The target is a phage tail assembly chaperone from a bacterial source, a type of protein that helps a bacteriophage build its tail. The binding site spans a loop and neighboring helices, where hydrophobic side chains lie among acidic and polar ones. The binder is a 73-residue minibinder that meets this surface with its second and third helices.

Target sequence: MSAPVMHRKPLGTRRALHKRVTLDGAEFDICRPTLGEKMDVLSASRAAGEMGDNRQPVDEAAGMMMIARIAACCLYFPGTATRVFTAEDVPAVKNEPWLEEVQGELALAFAGPTLETAKGNSETTPS

Starting binder: MPREEADRLIRLAREAAEALERGEEPPRVYPSDEERRAAFAASLVLLALFGEPEDLRRFLDYYQRYLRARRRR

Predicted structure:
């Protein structure tokens, strides 16, 4: 007996894995966000008054909130398309002791691949 | 992000890491260690959003050295 064909919207697609990390004794996935997800983080930071005129955090506390927003954007239950945190969790995430240890990996995932990674597959001649 | 701004962020992380690796106190740019760590977190955000990925990696390398050296104390 075959299963019926199910049509589903291509929403909630798995994000590319950046790195698996251990947080408070359990494993989680840091994944690379899409451009739209990066813009959502920026929009949330602006709405909360965390960004100044020159696109800088208004103070160090605002920077910590923005790191927590990046964490909520990038952290997934292992091997899934399910985020660990919601927007409501961000203030609590900001205060977690594990955040300082993984913020570098979160920032790398959020920034995306470097130009050198892209160039490693290219042998181009000017034309 | 202006070149000199990215260079300043990277330099501050380098100086802090190198001082701790020599067994010295970090330069007194910040009033406390907590404020220094918060400033470095803010720098990560700025570089992740608006900086070149190479500058982010350079900053992060020094910041990781700083954190490792801090733990040894």
């Amino acid at each position: 007996m075959s299963a019926p064909v199910m049509h589903r919207k291509p929403l909630g697609t798995r994000r590319a894995l950046h790195k698996r990390v251990t947080l408070d004794g359990a494993e989680f996935d840091i994944c690379r966000p899409t451009l739209g997800e990066k813009m959502d983080v920026l929009s949330a930071s602006r709405a909360a008054g965390e960004m100044g005129d020159n696109r800088q955090p208004v103070d160090e506390a605002a920077g910590m909130m923005m790191i927590a927003r990046i964490a909520a954007c990038c952290l997934y239950f292992p091997g899934t398309a399910t985020r660990v945190f919601t927007a409501e969790d961000v203030p609590a995430v900001k205060n977690e002791p594990w955040l300082e240890e993984v913020q570098g990996e979160l920032a790398l995932a959020f920034a995306g691949p470097t130009l050198e990674t892209a160039k490693g597959n290219s042998e181009t001649t000017p034309s | 992000m202006p070149r000199e701004e990215a260079d300043r962020l990277i330099r501050l992380a380098r100086e802090a890491a190198e001082a701790l690796e020599r067994g010295e106190e970090p330069p007194r740019v910040y009033p406390s260690d907590e404020e220094r760590r918060a400033a470095f977190a803010a720098s990560l955000v700025l570089l992740a959003l608006f900086g070149e990925p190479e500058d982010l990696r350079r900053f992060l390398d020094y910041y990781q050295r700083y954190l490792r050296a801090r733990r040894r104390r």

All structures and outcomes here come from a computational model, so they are plausible predictions that no experiment has checked. Each candidate makes one substitution in the template, meaning the best design so far, and is compared with it.

## Candidate 1: A48->Q

Binder A48, on helix 2, rests against target A107. Basically, A48->Q pushes predicted binding downward, and the template keeps alanine. The model cannot place this variant reliably, so there are no new contacts to read. Glutamine may simply need more room than this spot offers.

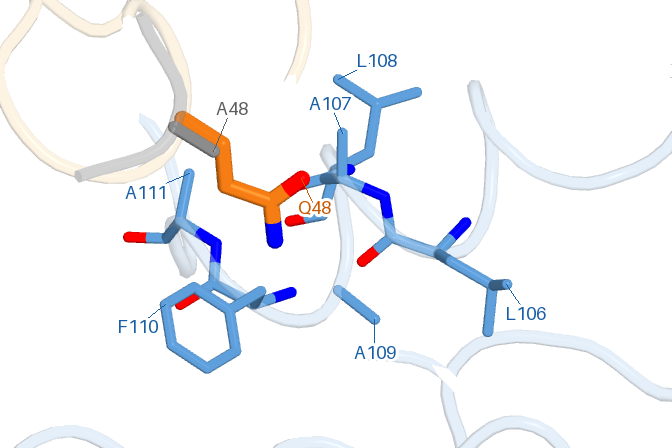
A48->Q laid onto the template's pose near target A107, L108 and A111, with the old side chain gray, the new one orange and target residues blue. In every panel, a dashed line is a polar contact in that particular model; the text counts only contacts that most of the models share.

## Candidate 2: A42->F

Binder A42, also on helix 2, touches P57 in the target's loop. My guess from the model is that A42->F leaves binding about unchanged, so it is set aside. The ring reaches target Q56 as well as P57, but binder L46 loses its contact with Q56, which may cancel any gain.

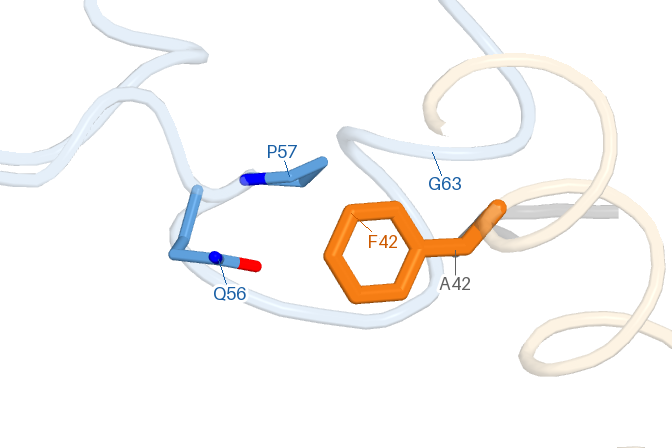
A42->F beside target Q56, P57 and G63.

## Candidate 3: R37->Y

On binder helix 2, R37 forms a salt bridge with target E100. Honestly, the R37->Y mutant looks like a wash in the prediction, and arginine stays. Tyrosine lies against target E60, while binder R71 picks up a salt bridge to E100. That replacement could be covering for the lost pair.

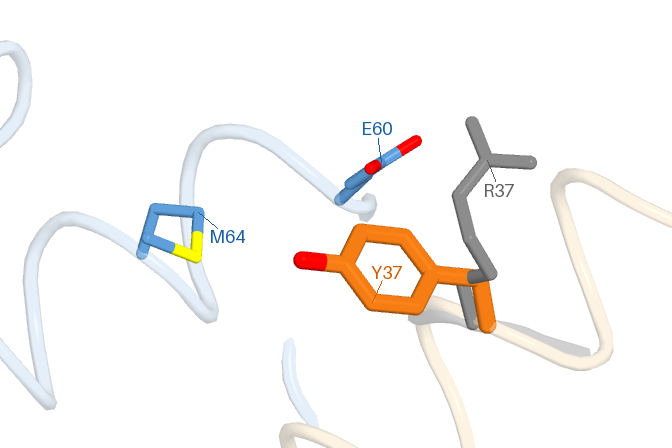
R37->Y near target E60 and M64, with the old binder laid onto the new pose.

## Candidate 4: A41->T

Binder A41, on helix 2, only grazes target M64, I67 and Q103. Basically, A41->T moves predicted binding upward, and T41 joins the template. Threonine sits against all three residues and hydrogen-bonds to Q103, while binder L44 gains contact with target G104. It probably suits this mixed patch because it offers a methyl group for the hydrophobic side chains and a hydroxyl for the amide.

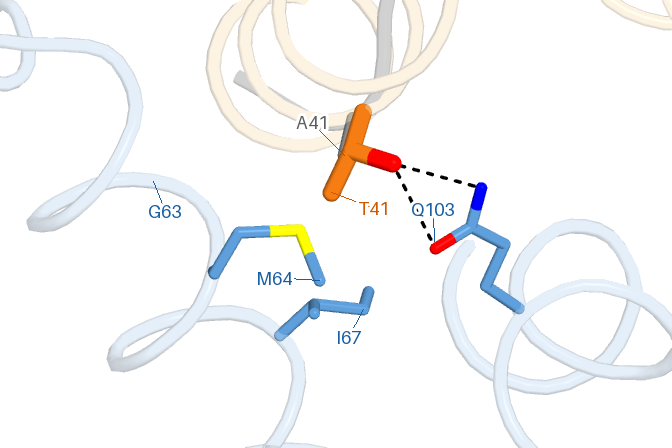
A41->T among target G63, M64, I67 and Q103.

## Candidate 5: A38->T

One turn earlier, binder A38 leans on target E60. My guess from the prediction is that A38->T weakens binding, so alanine remains. Threonine touches the same glutamate, and binder E35 is no longer close to its like charge, which ought to help. The contacts don't explain the decline.

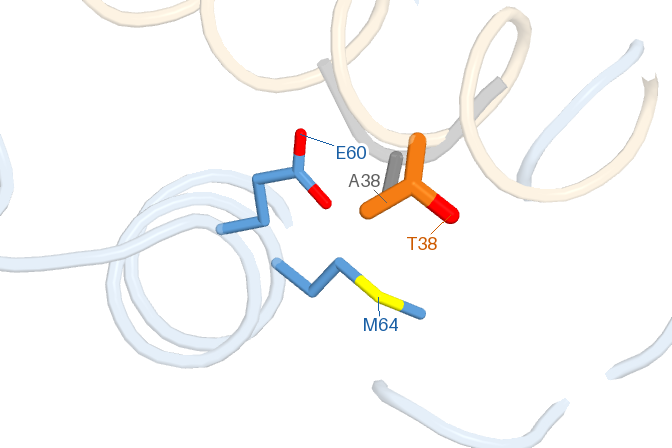
A38->T next to target E60 and M64.

## Candidate 6: L60->V

On binder helix 3, L60 covers target G104 and L108. Honestly, the L60->V mutant looks like a large improvement in the model, and V60 is carried forward. Valine has the same partners, so the contacts alone don't account for the gain. Because glycine has no side chain, another helix can approach it closely, and the shorter valine may fit that narrow space better.

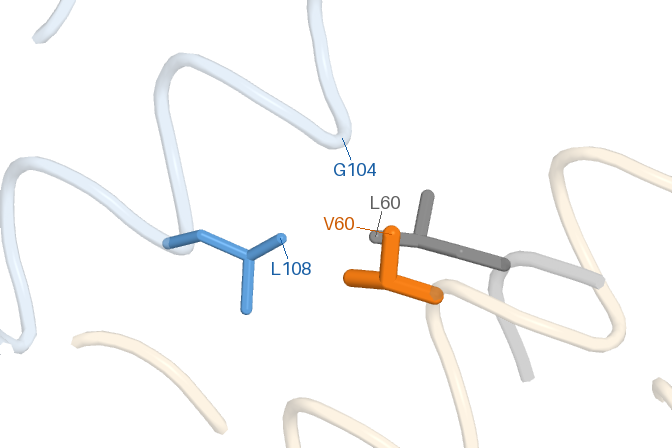
L60->V facing target G104 and L108.

## Candidate 7: R37->Y

The template now carries T41 and V60, and its R37 still pairs with target E100. Basically, R37->Y sends predicted binding sharply downward this time, so arginine is kept. Tyrosine contacts target M64, E100 and Q103 and hydrogen-bonds to Q103, while binder P53 loses touch with target T114.

Unlike in candidate 3, no replacement salt bridge appears, which may be the difference. A substitution tolerated in one background can be costly in another.

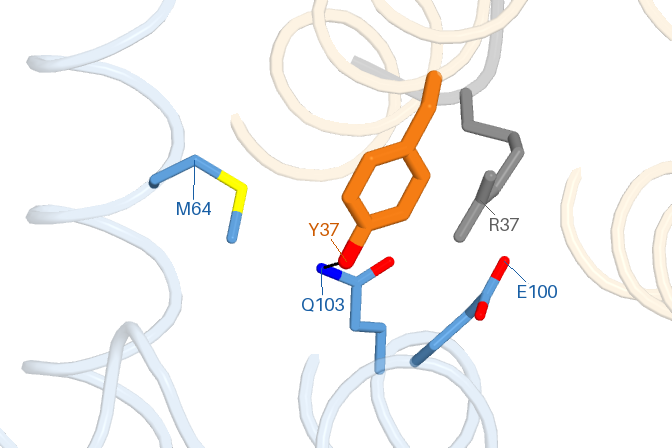
R37->Y with target M64, E100 and Q103.

## Candidate 8: A42->K

In the current template, binder A42 just brushes target P57. My guess, going by the model, is that A42->K strengthens binding, and K42 enters the template. Lysine lies along target P57, D59 and E60, and binder L46 also gains contact with P57. No salt bridge is modelled, but a long, positively charged side chain plausibly suits this acidic stretch better than phenylalanine does.

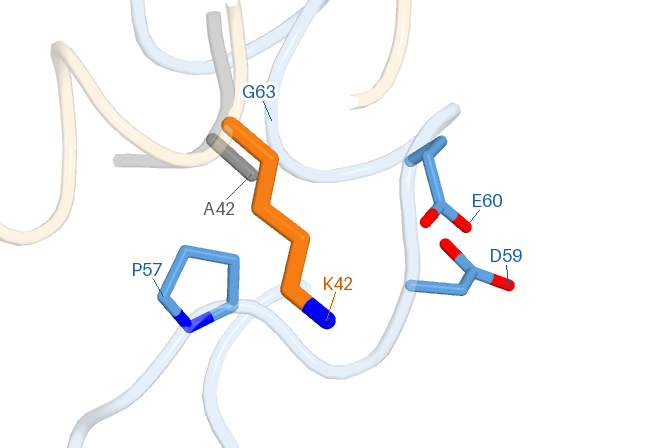
A42->K alongside target P57, D59, E60 and G63.

## Candidate 9: L56->F

Binder L56, on helix 3, nestles against target A107 and L108. Honestly, the L56->F mutant looks like a big step backward in the prediction, and leucine stays. The ring adds target A111 to those partners, but binder T41 loses its packing against target Q103, as does binder L46 against target P57. Such distant losses suggest that the extra bulk shifts how the whole binder sits.

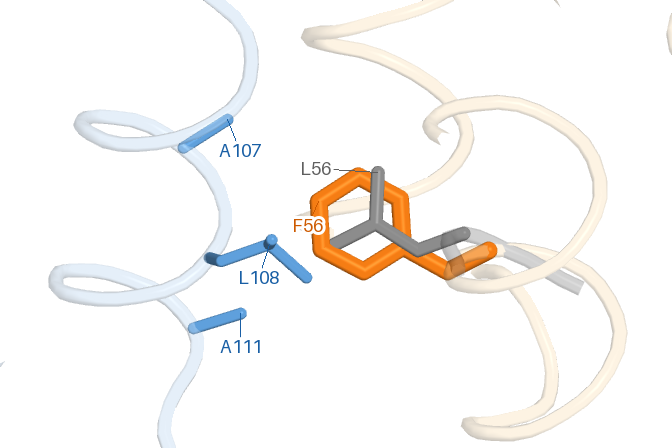
L56->F against target A107, L108 and A111.

## Candidate 10: E52->D

Binder E52 lies in the loop between helices 2 and 3 and has no lasting contact with the target. Basically, E52->D takes predicted binding nowhere, and the template is unchanged. Aspartate finds no stable partner either, so shortening this side chain while keeping its charge probably matters little.

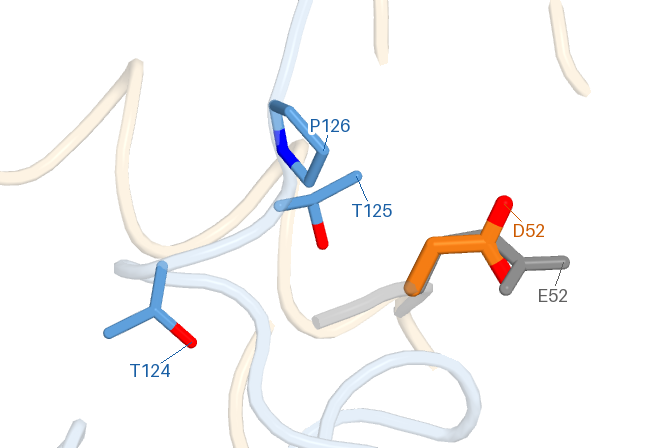
E52->D with target T124, T125 and P126.

## Candidate 11: L46->A

Binder L46, on helix 2, touches target Q56 and P57. My guess from the model is that L46->A leaves binding much as it is, and the template retains leucine. Alanine keeps Q56 and gives up P57, while binder F50 gains contact with target M51. Either the leucine contributes little or the new contact offsets its loss.

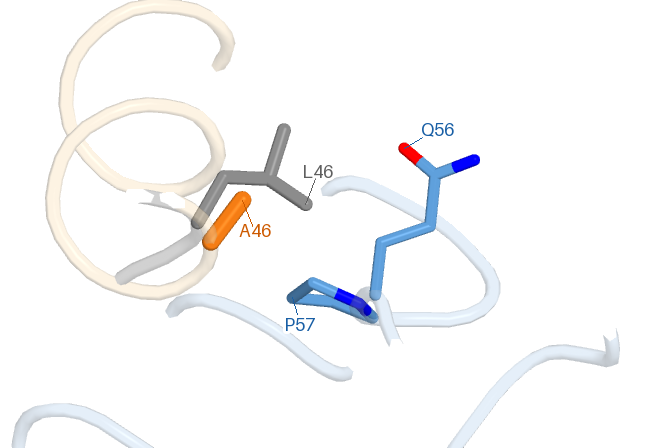
L46->A beside target Q56 and P57.

## Candidate 12: V45->T

Next door, binder V45 fits among target P57, M66 and I67. Honestly, the modelled V45->T mutant looks like a step backward, so valine stays. Threonine keeps M66 and hydrogen-bonds to the backbone of target G63, but drops P57 and I67. Binder Q64 also loses its hydrogen bond to target E105. Valine and threonine are similar in shape, so the likely problem is a polar group in a hydrophobic spot.

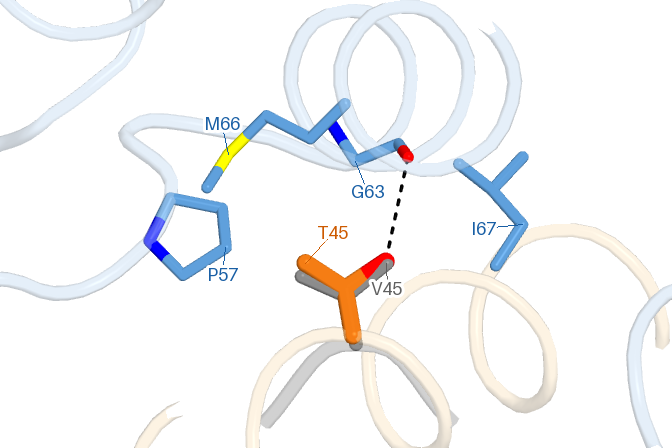
V45->T among target P57, G63, M66 and I67.

## Candidate 13: Y63->F

On binder helix 3, Y63 hydrogen-bonds to target Q103. Basically, Y63->F leaves predicted binding where it is, and tyrosine is retained. Phenylalanine rests against Q103 without that bond, and the bond between binder Q64 and target E105 also disappears. The hydroxyl seems dispensable as long as a ring fills the space.

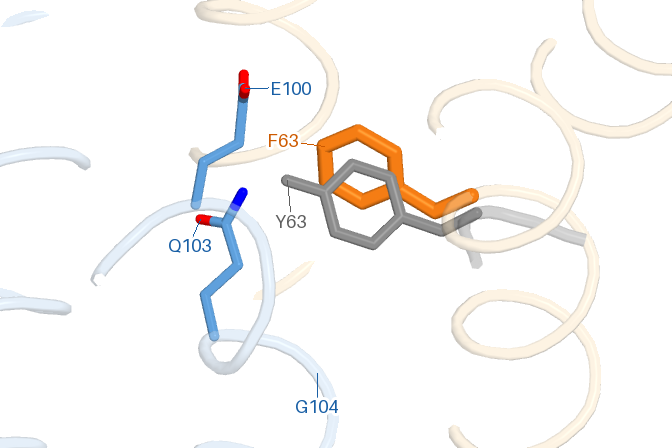
Y63->F near target E100, Q103 and G104.

## Candidate 14: V60->M

Binder V60 sits over target G104 and L108. My guess from the prediction is that V60->M weakens binding greatly, so valine holds its place. Methionine touches the same pair, while binder Y63 gains packing against target Q103 and binder Q64 loses its bond to target E105. With leucine and methionine both well behind valine, this position appears to need a compact side chain.

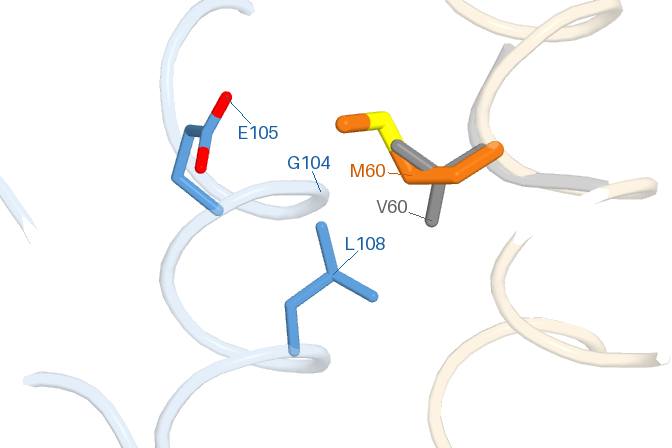
V60->M facing target G104, E105 and L108.

## Candidate 15: Y63->P

Binder Y63 reaches from within helix 3 to hydrogen-bond with target Q103. Honestly, the Y63->P mutant looks like a major setback in the model, and it is dropped. Proline makes no consistent target contact, and binder L67 comes away from target E100, although binder F40 now touches Q103. Proline removes the aromatic ring and cannot donate a backbone hydrogen bond, so it probably distorts the helix too.

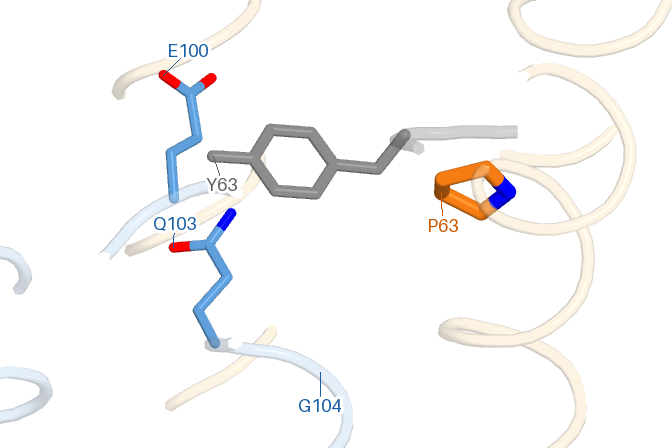
Y63->P near target E100, Q103 and G104.

## Candidate 16: K42->H

Binder K42 runs along target P57, D59 and E60. Basically, K42->H pulls predicted binding downward, and lysine stays. Histidine touches P57 and hydrogen-bonds to its backbone, but reaches neither acidic residue. It is shorter and mostly uncharged at neutral pH, which supports the idea that reach and charge matter here.

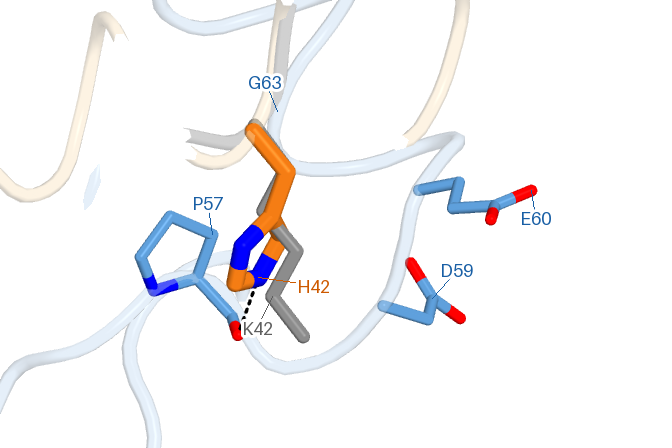
K42->H alongside target P57, D59, E60 and G63.

## Candidate 17: Q64->L

Binder Q64, on helix 3, hydrogen-bonds to target E105. My guess, based on the model, is that Q64->L weakens binding, so glutamine remains. Leucine only skims target E101 and E105. Its side chain cannot form hydrogen bonds, which likely makes it a poor neighbor for these glutamates.

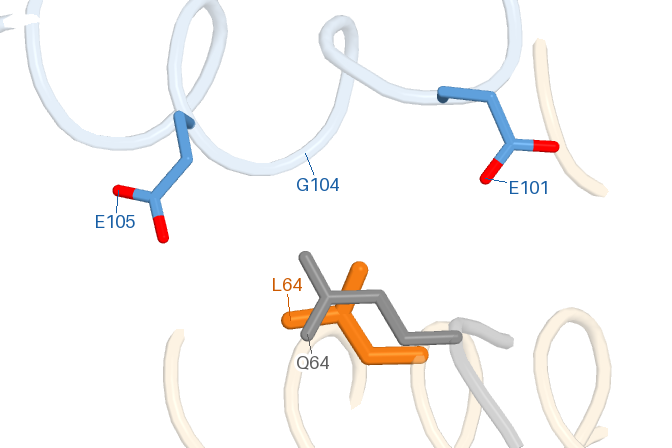
Q64->L next to target E101, G104 and E105.

## The best design and what the target wants

The best design carries A41->T, A42->K and L60->V. It is predicted to bind far better than the starting design, and the model is confident in its interface.

Final binder: MPREEADRLIRLAREAAEALERGEEPPRVYPSDEERRAAFTKSLVLLALFGEPEDLRRFVDYYQRYLRARRRR

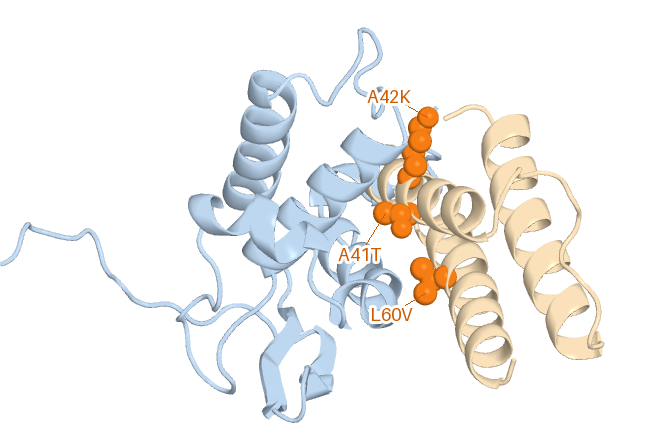
The final complex, with the target pale blue, the binder pale orange and the substituted side chains T41, K42 and V60 as orange spheres.

The predictions favor a closely fitted hydrophobic center. On binder helix 2, V45 meets target P57, M66 and I67, L49 meets target L42 and F110, and L44 and the small A48 lie against target A107. On helix 3, L56 covers target A107 and L108, and a compact valine at position 60 sits over target G104 and L108.

Around that center, they favor polar side chains matched to their neighbors. Binder T41 both packs and hydrogen-bonds at target Q103, K42 extends toward target D59 and E60, R37 pairs with target E100, and Q64 bonds to target E105. Binder position 63 accepts tyrosine or phenylalanine, and positions 46 and 52 tolerate the shorter side chains tried.

The model disfavors extra bulk at binder positions 38, 48, 56 and 60, a hydroxyl at 45, proline at 63, and giving up the charged or polar side chains at 37, 42 and 64. An added contact or hydrogen bond is no guarantee of better predicted binding, so weigh each one against what the rest of the interface loses.